Sequence changes in a nanobody against an Oribacterium PIN family toxin

The target is the PIN family toxin component of a toxin-antitoxin system from Oribacterium.

Target sequence: MKILLDTCIVIDFLQGREPFAEDAYQIFRLLAMEIFSAYITAKSTTDIYYLTRRCTHSDKEAKDKLNRLLGVLKVADTLSEDIFNALISEAKDFEDAVMMETALRIKADGIVTRNTKDYKNSSVKVYTPKEFIKYCEKSL

Starting nanobody, numbered sequentially along the chain: QLQLVESGGGLVQAGGSLRLSCTASGSAYSMGWFRQGPGKEREFVAVILVKKGRTYYVDSVKGRFTISRDNAKNTLYLQMNSLKSEDTAVYYCAADDGKLDIDLYWGKGTRVTVSS

All structures and effects described here are computed rather than measured, and remain plausible but unverified predictions.

1. What does S30R+L100Y do to the starting nanobody? The pair is predicted to be strongly deleterious. In the parent sequence, meaning the best design so far, binder Ser30 in the CDR1 loop only grazes target Met33, while binder Leu100 in CDR3 rests against target Tyr25. The variant cannot be placed reliably on the target, so its new contacts are unknown. A long, charged arginine may fit poorly beside the nonpolar methionine, but the tyrosine could also contribute. Neither change is kept.

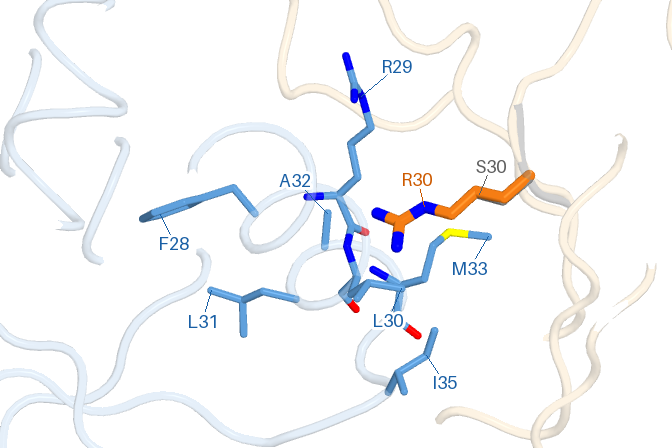
S30R laid onto the parent's pose near target Arg29, Ala32 and Met33, with the old side chain in gray, the new one in orange and target residues in blue. Dashes in these pictures mark polar contacts in a single prediction; some don't hold up in repeat predictions, and the text doesn't count them.

2. How does S30W fare on its own? It too is predicted to be strongly deleterious, and is dropped. The light contact between binder Ser30 and target Met33 gives way to a complex with no dependable arrangement. Here a single change is responsible, and since tryptophan is uncharged but very large, the likely problem is a lack of room at position 30.

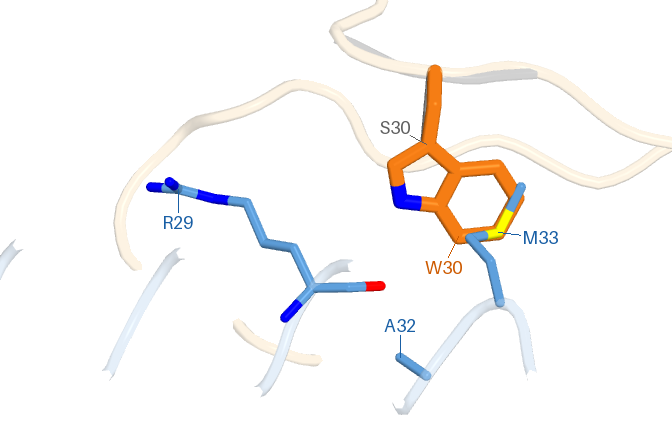
S30W overlaid on the parent's pose, with target Arg29, Ala32 and Met33.

3. What happens with G32Q+D96F? A deleterious effect is predicted, so the parent sequence stays. Binder Gly32, just past CDR1, brushes target Met33, and binder Asp96 in CDR3 lies against target Arg29 and forms a salt bridge with it. The variant's position is too uncertain to assign contacts. Glutamine adds a side chain where there was none, and phenylalanine replaces a complementary charge with a bulky ring, so either could account for the loss.

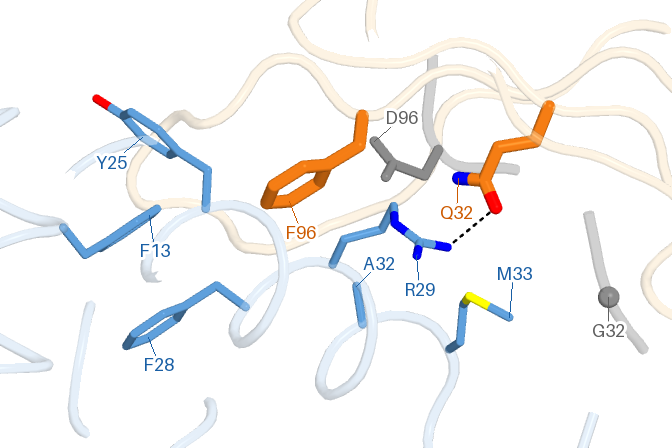
G32Q+D96F among target Tyr25, Phe28, Arg29 and Met33.

4. What is the effect of L104D? The change is predicted to be strongly deleterious and is set aside. Binder Leu104, late in CDR3, covers target Ala32 and Met33, whereas the aspartate variant has no trustworthy placement. Both target side chains are nonpolar. An aspartate pressed against them would have to shed water without gaining a charged partner, which probably explains the result.

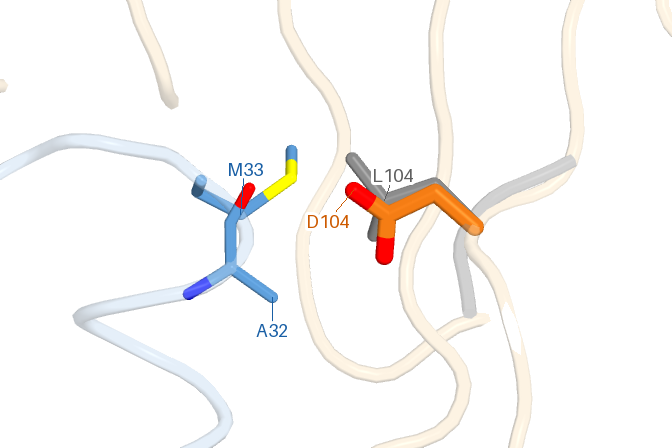
L104D superimposed on the parent's pose beside target Ala32 and Met33.

5. How does the design respond to Y29Q+S30Y? Together these CDR1 changes are predicted to be strongly deleterious, and neither is retained. In the parent sequence, binder Tyr29 leans on target Arg29 and binder Ser30 just reaches target Met33. No reliable contacts emerge for their replacements. Tyrosine is another large residue at position 30, consistent with the crowding inferred in step 2, although the glutamine's share cannot be separated.

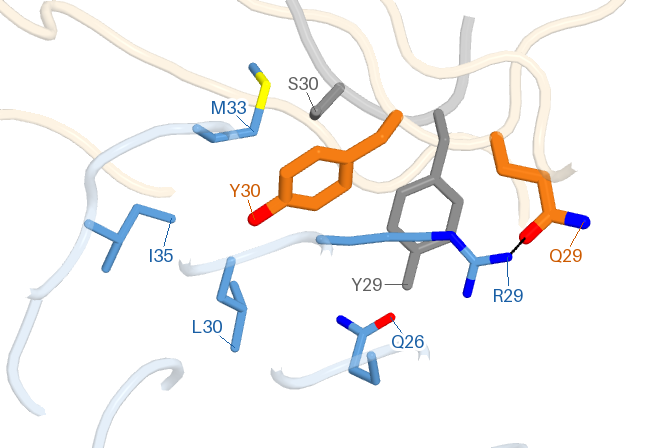
Y29Q+S30Y with target Gln26, Arg29, Leu30 and Met33.

6. What comes of K52N+D103Q? This step is predicted to be deleterious and leaves the parent sequence in place. Binder Lys52 in CDR2 forms a salt bridge with target Glu137, and binder Asp103 in CDR3 forms one with target Arg68. The neutral amides can make hydrogen bonds but cannot preserve those charge pairs, and the variant's binding geometry is uncertain. Lost attraction is a reasonable explanation, but this step does not show which pair matters.

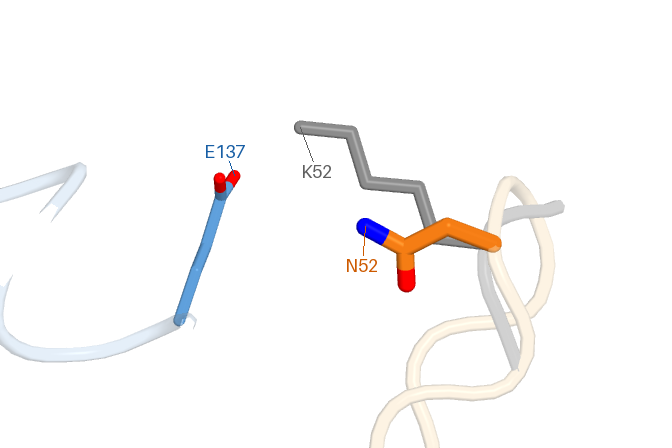
K52N laid onto the parent's pose next to target Glu137.

7. What about L100W+I102N? The combination is predicted to be strongly deleterious, so it is discarded. Binder Leu100 contacts target Tyr25, while binder Ile102, also in CDR3, nestles among target Phe13, Phe28, Leu69 and Val72. The new side chains cannot be located with confidence. Polar asparagine seems a poor match for that hydrophobic cluster, though the bulk of tryptophan may also play a part.

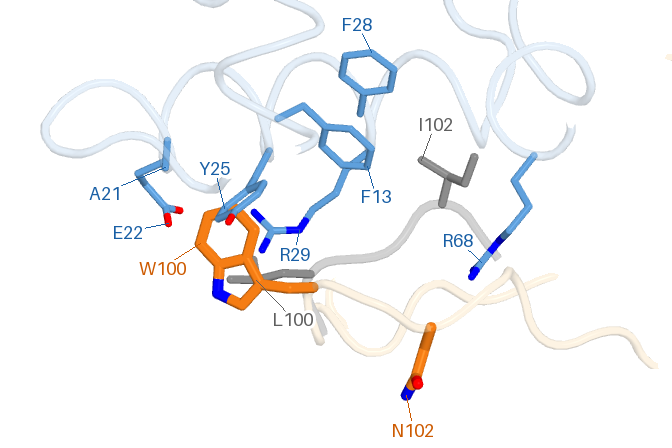
L100W+I102N overlaid on the parent's pose, with target Phe13, Glu22, Tyr25 and Phe28.

8. What does Y29D do? It is predicted to be beneficial and enters the parent sequence. Where binder Tyr29 simply lay against target Arg29, Asp29 forms a salt bridge with it. Elsewhere, binder Lys52 loses its salt bridge to target Glu137, and binder Gly98 loses its backbone hydrogen bond to target Arg29. The design improves despite these losses, suggesting that a negative charge in CDR1 suits this arginine better than an aromatic ring does.

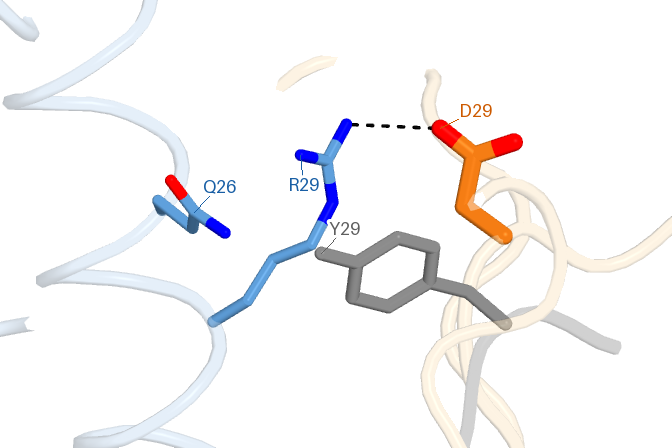
Y29D beside target Gln26 and Arg29.

9. How does S30V+L100R compare with the new parent sequence? A beneficial effect is predicted, and both changes are carried forward. Binder Ser30 only skims target Arg29 and Met33, whereas Val30 sits snugly against both. Binder Arg100 keeps the leucine's contact with target Tyr25 and adds salt bridges to target Glu18 and Glu22. Valine plausibly fills a space too small for arginine, tryptophan or tyrosine, while Arg100 offers both a nonpolar stem and a charged tip. Either change, or both, could supply the gain.

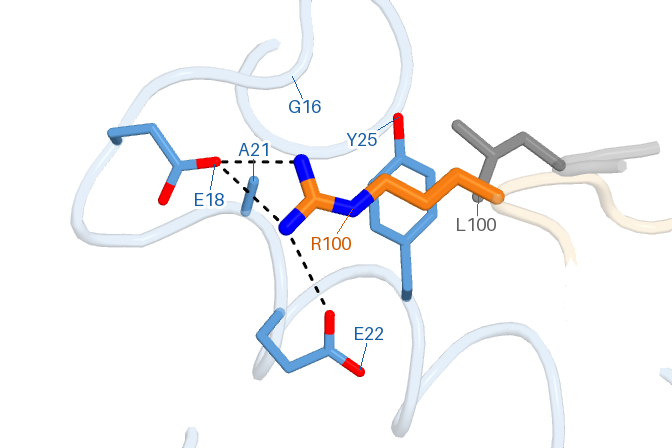
L100R with target Glu18, Ala21, Glu22 and Tyr25.

10. What follows from R100L+L104D? The result is predicted to be strongly deleterious, and the parent sequence keeps Arg100 and Leu104. Restoring leucine at binder position 100 removes the charge that pairs with target Glu18 and Glu22, while Asp104 again replaces the nonpolar cover over target Ala32 and Met33. The model finds no convincing arrangement for the variant. Given step 4, L104D could be enough to explain this, so little can be concluded about position 100.

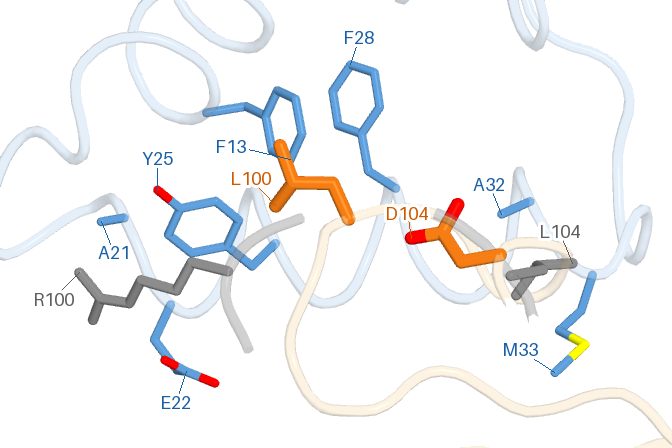
R100L+L104D superimposed on the parent's pose, with target Glu22, Tyr25, Ala32 and Met33.

11. How does L49H+I102T turn out? These changes are predicted to be strongly deleterious and are not adopted. Binder Leu49, at the start of CDR2, makes only glancing contact with target Gln26, Leu30 and Glu137, while binder Ile102 fits against target Phe13, Phe28 and Val72. The variant's contacts remain unresolved. Threonine is smaller and more polar than isoleucine, so this result, like step 7, suggests that the cluster needs a hydrophobic partner. Both steps include a second change, however, and the histidine may matter here.

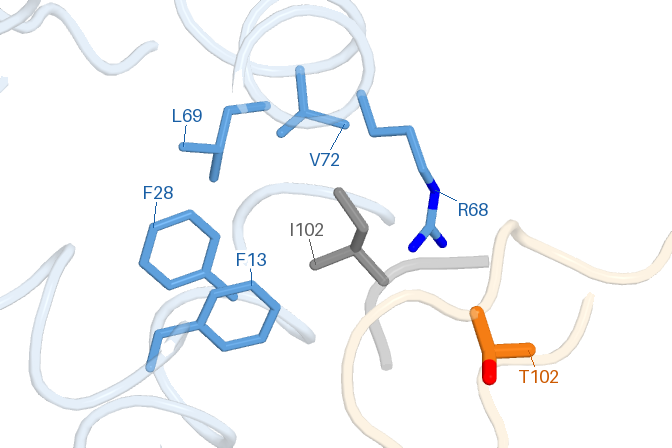
I102T laid onto the parent's pose among target Phe13, Phe28, Leu69 and Val72.

12. What is the effect of T55E? The change is predicted to be neutral. Neither threonine nor glutamate at binder position 55, at the end of CDR2, makes a persistent contact with the target. The added charge probably faces solvent, where it has little to gain or lose. The parent sequence retains Thr55.

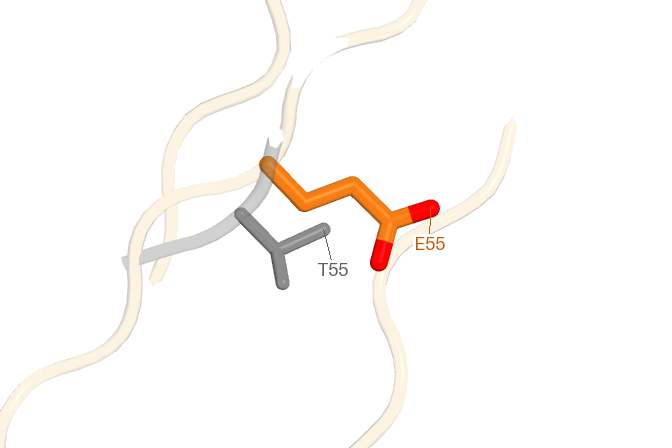
T55E, with no target residue close enough to be drawn.

13. What happens with A28S+Y56F? The pair is predicted to be beneficial, and both changes join the parent sequence. Binder position 28 in CDR1 has no lasting target contact as alanine or serine. Binder Phe56, just after CDR2, meets the same target residues as Tyr56: Leu30, Ile35, Cys136 and Glu137. New contacts appear elsewhere, with binder Arg54, Lys62 and Ala94 settling against target Ile133, Leu140 and Met33, respectively. Removing the tyrosine hydroxyl may suit this largely nonpolar patch, but the contacts at the changed positions do not explain the gain, and neither change is tested alone.

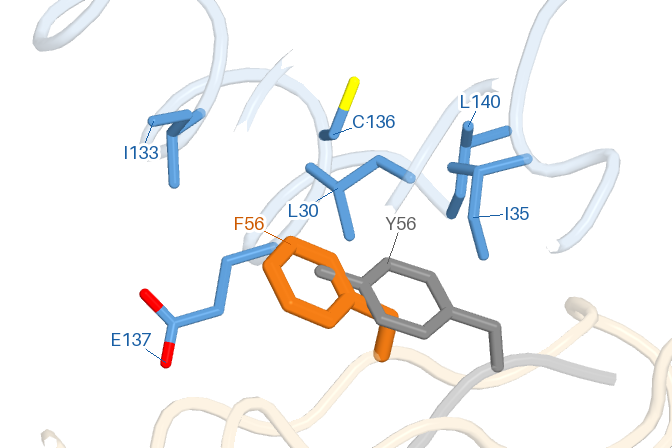
Y56F with target Leu30, Ile35, Cys136 and Glu137.

14. How does D101S fare? A neutral effect is predicted, and Asp101 stays. This binder CDR3 residue lightly touches target Phe13 and Arg68, and serine keeps only the faint contact with Arg68. The aspartate forms no salt bridge with that arginine, which may be why its charge makes little difference.

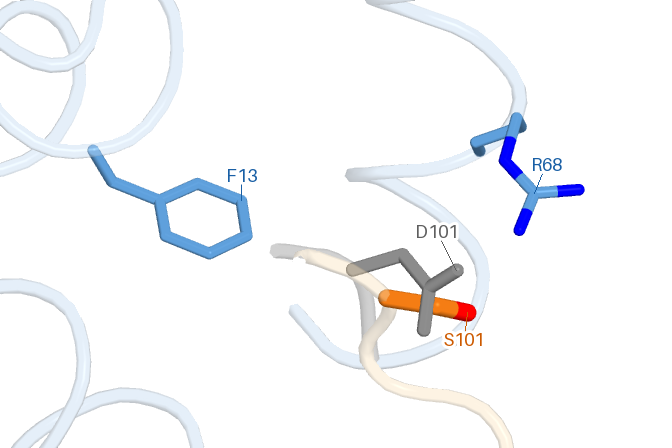
D101S near target Phe13 and Arg68.

15. What does K52D do? The charge reversal is predicted to be beneficial and is kept. Binder Lys52 has no stable target contact in the parent sequence, whereas Asp52 makes a hydrogen bond with target Gln26. Binder Leu49 also comes to rest against target Arg29. In exchange, binder Asp96 loses its salt bridge to target Arg29, and binder Arg100 loses its salt bridge to target Glu18 and a hydrogen bond to target Tyr25. A short hydrogen bond acceptor near the glutamine appears more useful than an unengaged lysine, even with those losses.

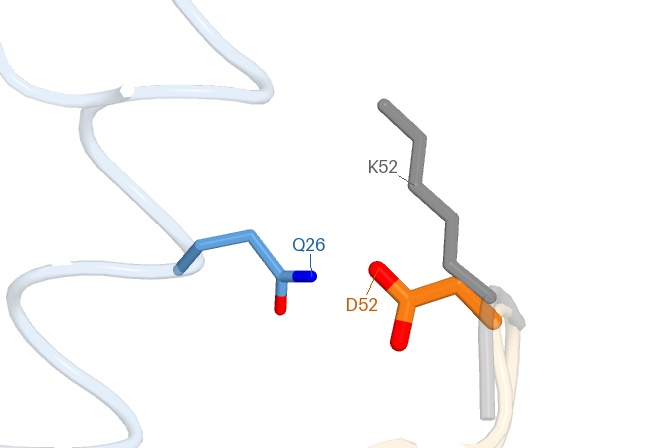
K52D beside target Gln26.

The best design overall comes from step 15 and carries A28S+Y29D+S30V+K52D+Y56F+L100R. Relative to the start, this set is predicted to be strongly beneficial, and the interface is modelled with confidence.

Final sequence: QLQLVESGGGLVQAGGSLRLSCTASGSSDVMGWFRQGPGKEREFVAVILVKDGRTFYVDSVKGRFTISRDNAKNTLYLQMNSLKSEDTAVYYCAADDGKRDIDLYWGKGTRVTVSS

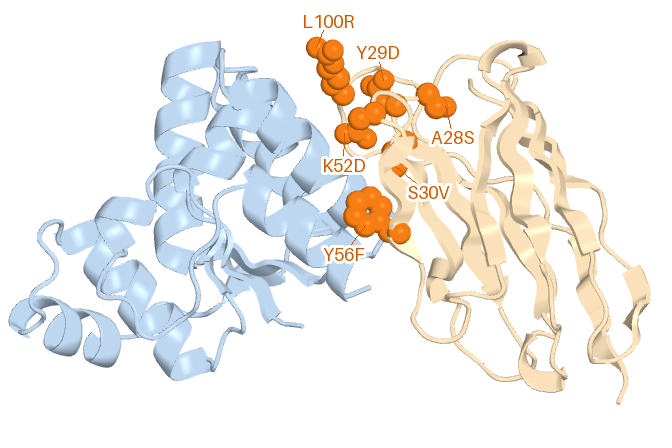
The whole final complex, with the target in pale blue, the binder in pale orange and the side chains that differ from the start as orange spheres.

What does this target want from a binder? The predictions favor nonpolar cover for target Met33 and its neighbours, supplied by binder Val30, Phe34, Phe44, Val47, Ala94 and Leu104. They also favor hydrophobic side chains at binder position 102, where isoleucine meets target Phe13, Phe28 and Val72, and at position 56, where phenylalanine meets target Leu30 and Cys136. The preferences for Val30, Phe56 and Ile102 rest on paired changes and are therefore less certain.

Around these patches, the predictions favor matched polar partners. The clearest are aspartates at binder positions 29 and 52, facing target Arg29 and Gln26. The final model also pairs binder Asp103 with target Arg68, binder Arg42 with target Glu34, and binder Arg54 with target Glu137. Binder Arg100 lies against target Tyr25, but its charge is of uncertain value because it ends up near the like charge of target Arg29. The predictions argue against a bulky residue at binder position 30, an acidic one at 104 and, more tentatively, a polar one at 102, while positions 55 and 101 tolerate the changes tried.